# Designing a minibinder for a copper amine oxidase N-terminal domain-containing protein

This site poses two chemical problems at once. One part is a greasy helix, while the other is a set of strands where hydrophobic side chains lie among charged and polar ones. A binder must cover the oily surfaces without leaving polar groups buried and unpaired.

The target is a copper amine oxidase N-terminal domain-containing protein from Bacillales, possibly just one domain of it. All structures and outcomes here come from computer prediction, and real binding may differ.

Target sequence: MRKKWMVSLLMMFVLFFGFSSGQLASADDDDEYEHEYGEGKVEDHEWDDEDDDWEEEEDYEYEAPSQSSYWHMWTRDTSVAADSSLPFQEAQEVAVQLNKESEQLYVIPRNGQLLVSGEKMANLLQADYTYHKQSRILEVSKGRDELIVRSGSNAAYENLVKTPMPSEAYFFEKSVYLPVSVIANTFGYRVSWNEGSQTIVLQSI

Starting binder, 78 residues in three helices: NEIDEKEKKELEELIKELSVALEKSFEKGEEDKFFLKYVRKLDRVLQLAENLKNSGALEKEKAEKILEIVEEILKKAQ

The predicted pose of the binder on its target:
């Protein structure tokens, strides 16, 4: 069912553009697209067919056991569950320390996790990042390690392996926010809370 | 104009490449590999479709359909 829906997408893609190889003879394009493919009639049923495969596949999803994991550790294992309380409950600027460097980052408590700007964390970790605005995908890389996340999804690609995050990534104030454990653990750091200094501490694993 | 024509050509070439690759990945059940290999090209398609819609060089309804198709591909990678 899912595969059949993907084939439908592929065929529509090909039909939309596969036969317009005359784009190099560009003089006709403005007229043709206004009249040929502006009809919403076909796309309405093809795209919104809720009785189609991918909507029904949601019925087969297991209850997510990973919702109750520790905030400071990305378990990646859905069989592991543990209760933990966050060190604070209100979004605020928090010191984040790596070695002898410390920087104030805005941290958002959400869904039992502490979310941080992936871009600002990348800078602290001296990792490279690219934000793809149109797809809302954040890529972060350092050496051979790579993390890819998308705003609105809890899927992460850690070193090319699809792995669930305990909270969705989400876009806030021009930045993609994600669990601090996810980005830190990806690049070889464990996360802890120093109660005395009120600081999130990153330590090399 | 010359920029619009270059972007139209780039868009057409990307769609052809992505359509072939998607079909192959579909036959092999390797949708995650498709996403990882083509994420940057999928983003470029979104960018080009938006640019050409805003410039009027691509019909609004056609551009919006392209945007919708790519969004569905991205959603399936989640």
């Amino acid at each position: 069912m899912r595969k059949k829906w993907m084939v439908s997408l592929l065929m529509m893609f090909v039909l939309f553009f596969g036969f317009s190889s005359g784009q190099l003879a560009s003089a006709d394009d403005d007229d043709e697209y206004e009249h040929e493919y502006g009809e919403g009639k076909v796309e309405d049923h093809e795209w919104d067919d809720e009785d189609d495969d991918w909507e029904e596949e949601e019925d087969y999803e297991y209850e997510a056991p990973s919702q109750s994991s520790y905030w400071h550790m990305w378990t990646r294992d859905t069989s592991v569950a543990a209760d933990s309380s966050l060190p604070f409950q209100e979004a605020q600027e928090v010191a984040v320390q790596l070695n002898k460097e410390s920087e104030q980052l805005y941290v958002i408590p959400r869904n039992g996790q502490l979310l941080v700007s992936g871009e600002k964390m990348a800078n602290l970790l001296q990792a490279d990042y690219t934000y793809h605005k149109q797809s809302r995908i954040l890529e972060v890389s350092k050496g051979r390690d790579e993390l890819i996340v998308r705003s609105g999804s809890n899927a992460a690609y850690e070193n090319l392996v699809k792995t669930p995050m305990p909270s969705e990534a989400y876009f806030f104030e021009k930045s993609v926010y994600l669990p601090v454990s996810v980005i830190a653990n990806t690049f070889g750091y464990r996360v802890s809370w120093n109660e005395g200094s009120q600081t999130i501490v990153l330590q090399s694993i | 104009n010359e920029i619009d024509e270059k972007e139209k050509k780039e868009l057409e070439e990307l769609i052809k490449e992505l359509s072939v690759a998607l079909e192959k990945s579909f036959e092999k059940g390797e949708e995650d590999k498709f996403f990882l290999k083509y994420v940057r090209k999928l983003d470029r398609v979104l960018q080009l479709a938006e640019n050409l819609k805003n410039s009027g060089a691509l019909e609004k309804e056609k551009a919006e359909k392209i945007l919708e198709i790519v969004e569905e591909i991205l959603k399936k990678a989640q």

Each trial makes its swaps in the current lead, initially the starting binder, and is judged against it.

## The third helix and the strand face

Trial 1. Binder E71 forms a salt bridge with target R150, E72 rests on target W5 and L9, and E68 has no steady partner. How does binding shift, if at all, with E68D+E71Q+E72D?

Prediction: It shifts far downward, and the model finds no reliable placement. Neutral glutamine cannot keep the salt bridge, a possible cause, though the swaps are not tested separately.

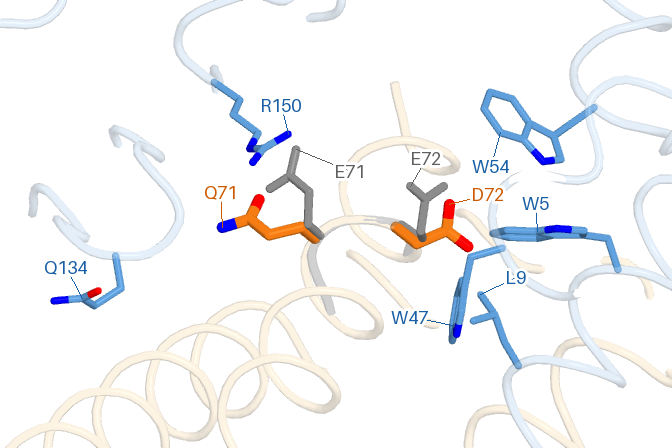
E71Q and E72D overlaid on the earlier pose near target W5, L9 and R150, with old side chains gray, new ones orange and target residues blue. Here and below, any dashes link polar atoms that lie close in one sampled model; a bond that most other predictions lack is treated as absent in the text.

Trial 2. Binder L36 lies against target Y157 and L160, L74 against target S135 and R150, and E5 is free. Before we order E5N+L36Y+L74V, does it hurt binding?

Prediction: Yes, binding suffers badly, and the docking becomes uncertain. Both leucine sites may be sensitive to side-chain shape.

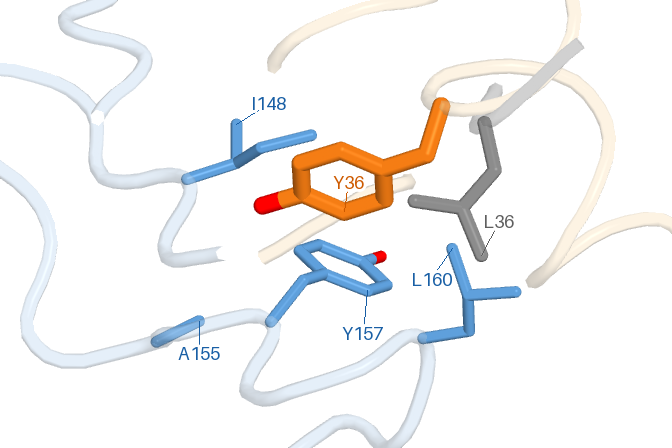
L36Y overlaid on the earlier pose near target I148, Y157 and L160.

## Around the target's hydrophobic helix

Trial 3. Binder E12 only grazes target F17. What is the binding outcome of E12A?

Prediction: No meaningful shift. The binder repositions and alanine brushes target S20, suggesting a peripheral site.

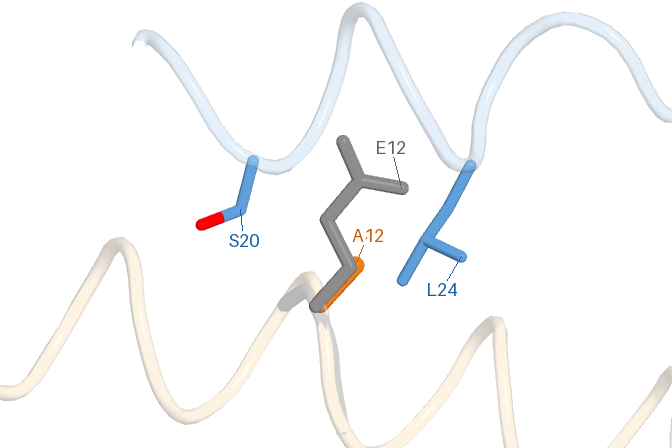
E12A near target S20 and L24.

Trial 4. Binder S19 skims target L10, F13 and V14, V39 meets target I137, and I69 sits on target L9 and F13. What is S19A+V39I+I69L likely to do to binding?

Prediction: Likely enhance it greatly, and this becomes the current lead. In an altered pose, I39 reaches target H132 and I148 as well as I137. L69 keeps the same partners, and A19 lightly touches target L10 and V14. Isoleucine may fill the strand surface better, while alanine and leucine favor helices, but no single swap can take the credit.

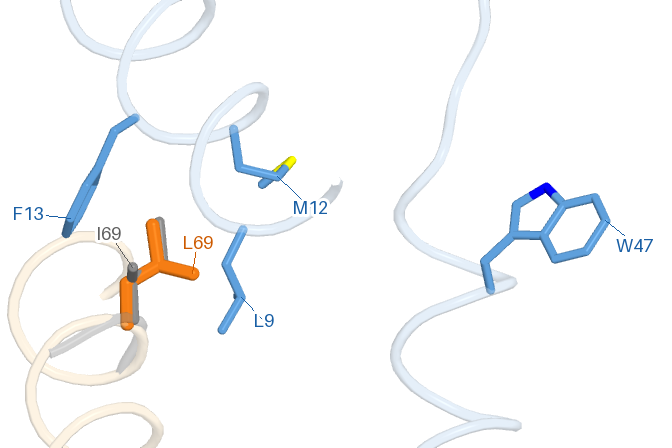
I69L near target L9, M12 and F13.

Trial 5. Binder L58, in a loop, has no lasting target contact. If we make L58F, do we lose affinity?

Prediction: No, affinity is kept, and the lead stands. The ring finds target F16 and binder A19 and L22 gain contacts, while binder F26 leaves target V7. These changes may offset one another.

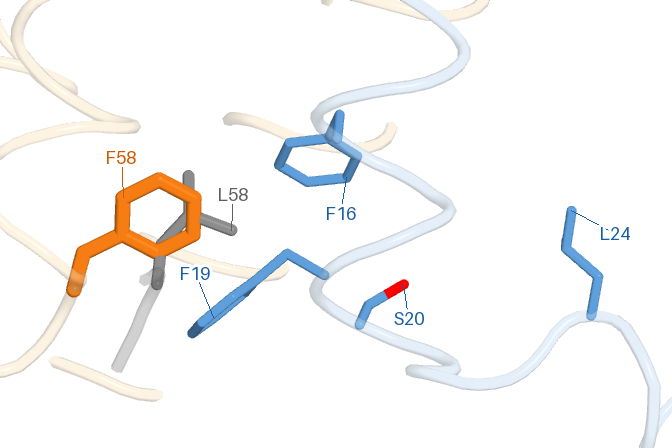
L58F near target F16, F19 and S20.

## Both faces of the interface

Trial 6. Binder L11 grazes target F17, L36 covers target Y157 and L160, and Q47 meets target Q134. How does binding shift with L11V+L36M+Q47M?

Prediction: It shifts sharply downward. V11 loses contact, M47 stays on target Q134, and M36 adds target I148. These contacts do not readily explain so large a fall.

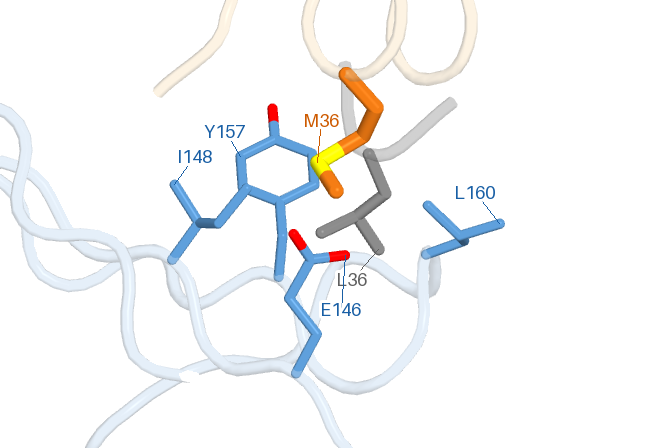
L36M near target I148, Y157 and L160.

Trial 7. Binder D32 packs against and hydrogen-bonds to target Y157, K62 lies on target F16, and L11 brushes target F17. Before we order L11K+D32L+K62F, does it hurt binding?

Prediction: Yes, severely, with no dependable pose. Leucine cannot make aspartate's hydrogen bond, though either of the other swaps could also be responsible.

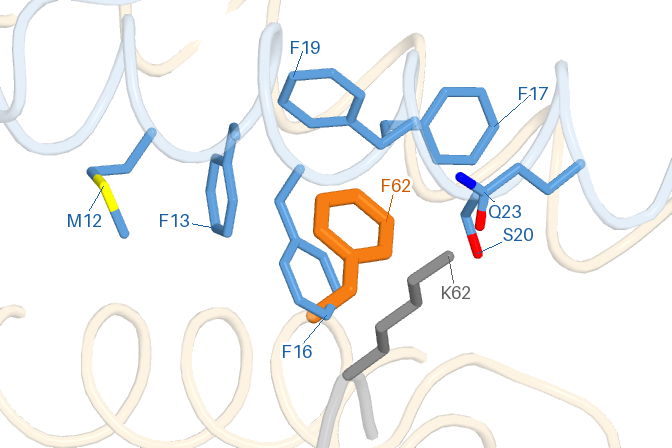
K62F overlaid on the earlier pose near target F13, F16 and F17.

## The first helix

Trial 8. Binder K16 is in marginal contact with target D29 and E32. What is the binding outcome of K16Y?

Prediction: No meaningful shift. The pose moves and tyrosine settles on target F13 and F17, but this aromatic packing brings no clear gain.

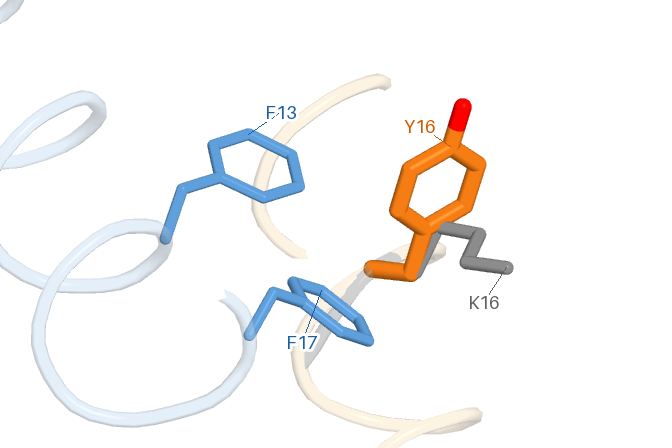
K16Y near target F13 and F17.

Trial 9. In the current lead, binder E12 skims target F17 and S21. What is E12A likely to do to binding on this background?

Prediction: Likely nothing. Alanine just reaches target F16 in a shifted pose, again suggesting that the glutamate contributes little.

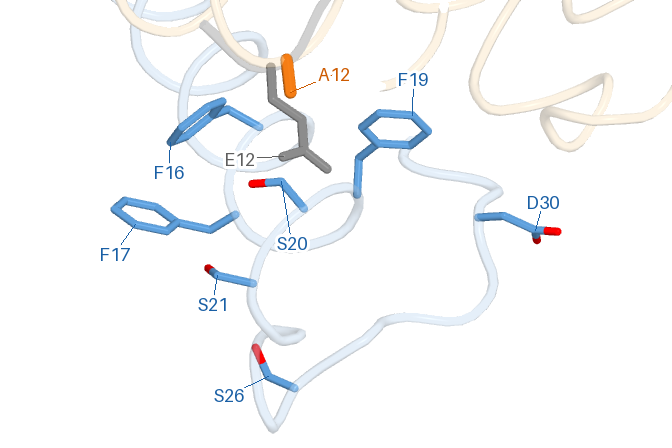
E12A near target F16, F17 and S21.

## Against the target's strands

Trial 10. Binder L46 rests on target Q134 and S135, L74 rests on target S135 and R150, and K65 grazes target F16. If we make L46I+K65R+L74A, do we lose affinity?

Prediction: Yes, affinity falls steeply, and no trustworthy complex emerges. As in trial 2, L74 is shortened, which may uncover the surface around target S135, although both trials include other swaps.

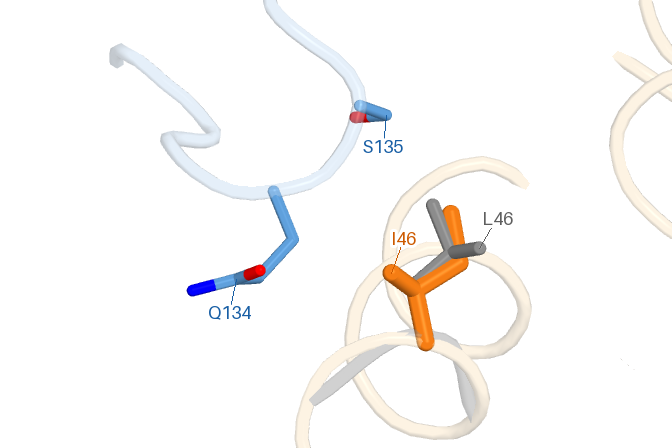
L46I overlaid on the earlier pose near target Q134 and S135.

Trial 11. Binder L36 contacts target Y157 and L160, I39 spans target H132, I137 and I148, and E5 touches nothing steadily. How does binding shift with E5M+L36S+I39M?

Prediction: It shifts far downward. S36 keeps its partners and M5 finds none, but M39 loses target H132 and binder D32 lets go of target Y157. A looser fit along the strands is a plausible cause.

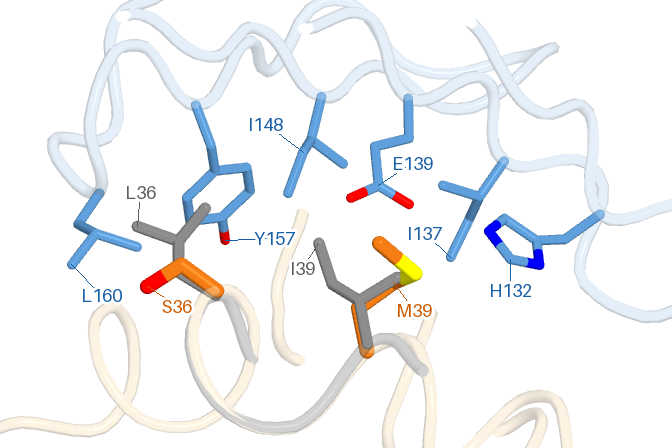
L36S and I39M near target H132, I137, I148, Y157 and L160.

Trial 12. Binder F35 nestles against target I137 and Y157. Before we order F35Y, does it hurt binding?

Prediction: No, it actually helps, and this becomes the current lead. Tyrosine keeps both partners as the pose adjusts. Its hydroxyl may suit the partly polar surroundings, but no new hydrogen bond appears, so the contacts leave the gain unexplained.

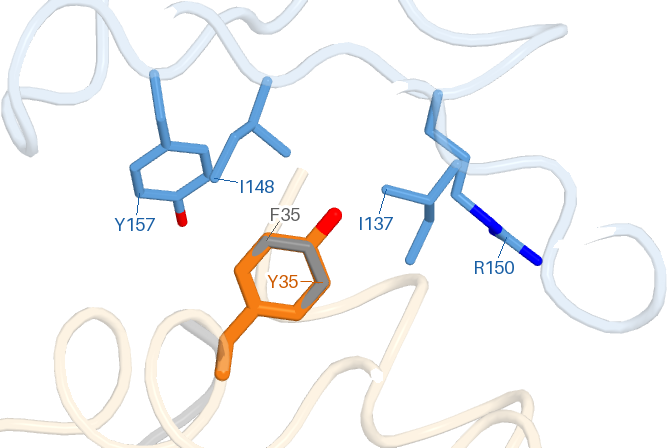
F35Y near target I137, R150 and Y157.

Trial 13. Binder Q47 lies against target Q134. What is the binding outcome of Q47E?

Prediction: No meaningful shift. The similarly shaped glutamate keeps that contact. Elsewhere, binder K76 gains target W5 and binder D32 loses its salt bridge to target K162, so that bridge may be dispensable.

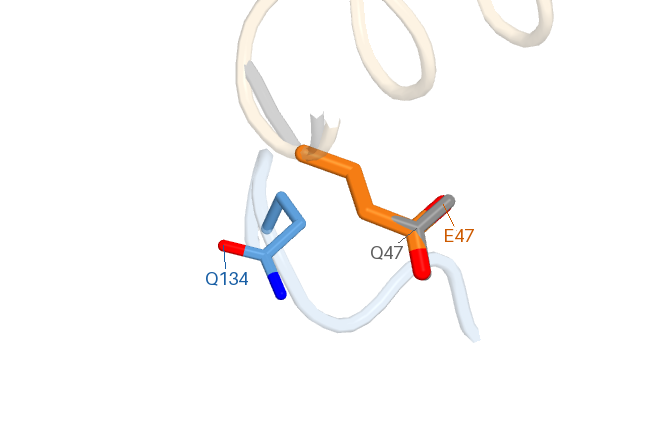
Q47E beside target Q134.

## The binder's tail and outlying positions

Trial 14. Binder Q78 touches target R150 and S153, hydrogen-bonding to the serine. What is Q78L likely to do to binding?

Prediction: Likely diminish it. Leucine contacts target I137, R150, A155 and Y157, with a backbone hydrogen bond to S153. However, binder Y35 loses both its partners and the D32 salt bridge opens. Leucine may be displacing the tyrosine from its patch.

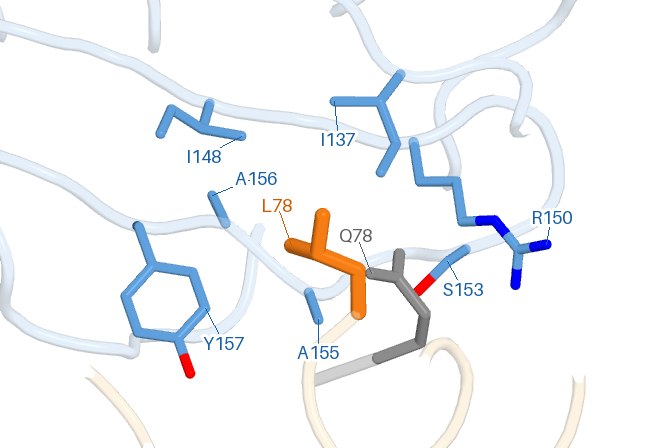
Q78L near target I137, R150, S153 and Y157.

Trial 15. Binder E17 and E31 lack steady partners, while Q78 touches target R150 and S153. If we make E17Y+E31D+Q78K, do we lose affinity?

Prediction: Yes, affinity falls sharply, and the placement is unreliable. Lysine near target R150 and K162 could be repelled, though its effect is not isolated.

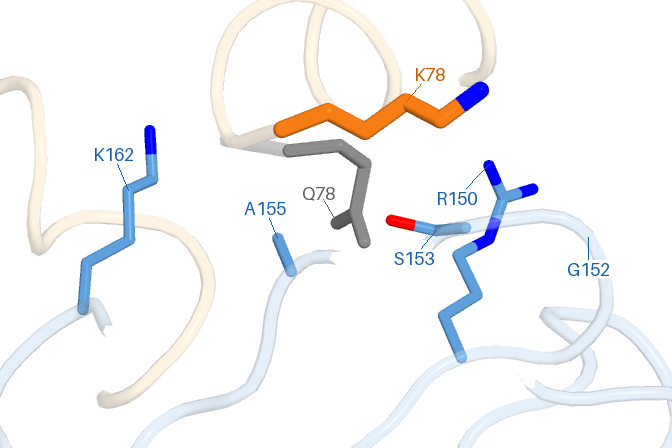
Q78K overlaid on the earlier pose near target R150, S153 and K162.

Trial 16. Binder E23 meets target V7, R40 grazes target H132, and L58 now rests on target F19. How does binding shift with E23R+R40Y+L58V?

Prediction: It shifts far downward. Y40 packs against target H132, but R23 and V58 lose their contacts, and the D32 salt bridge opens. A weaker hold on the target's hydrophobic stretch may contribute, although binder I15 gains target F13 and F17.

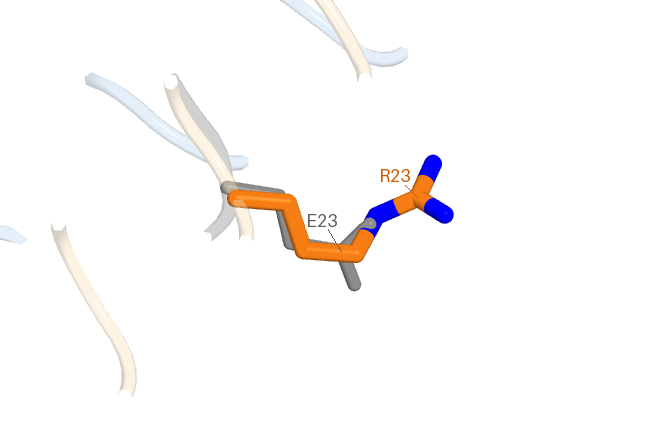
E23R, with no target residue near enough to draw.

Trial 17. Binder Y38 makes no steady target contact. Before we order Y38M, does it hurt binding?

Prediction: Yes, binding suffers. Methionine also finds no partner, while the pose moves and the D32 salt bridge is lost. Trial 13 tolerates that loss, so the contacts offer little explanation. The ring may instead support the binder's own fold.

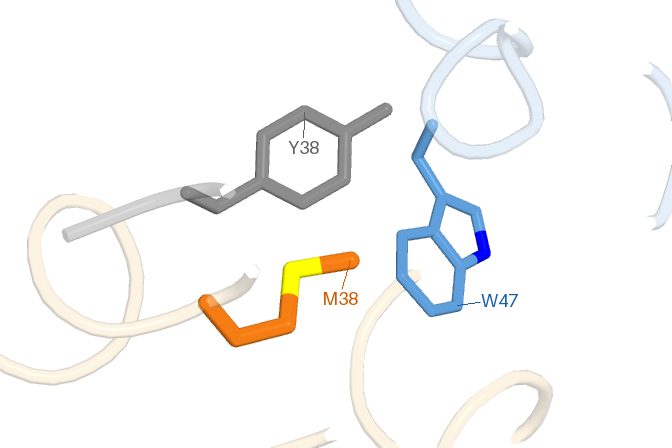
Y38M near target W47.

## What this target wants

The best design comes from trial 12. It carries S19A+F35Y+V39I+I69L and is predicted to bind far better than the start, with a confidently modelled interface.

Final sequence: NEIDEKEKKELEELIKELAVALEKSFEKGEEDKFYLKYIRKLDRVLQLAENLKNSGALEKEKAEKILELVEEILKKAQ

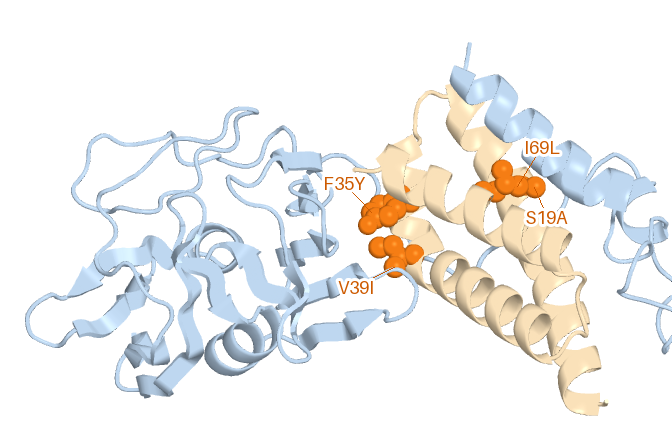
The final complex, with the target pale blue, the binder pale orange and the changed side chains as orange spheres.

On the strands, the predictions favor a hydrophobic group of binder Y35, L36 and I39 over target I137, I148, Y157 and L160, with binder L46 and L74 beside target S135. Polar binder residues surround them: D32 bonds to target Y157, D43 to S135, E71 to R150 and Q78 to S153. Against the target's helix, the favored design places nonpolar I15, A19, F26, I66, L69 and I73.

The predictions argue against leucine at binder position 78 and methionine at 38. Replacing L36, shortening L74 or removing the charge from D32 or E71 also looks risky, though that evidence comes only from combined swaps. Alanine at 12 and glutamate at 47 appear tolerated, while aromatic rings at 16 or 58 add contacts without a predicted gain.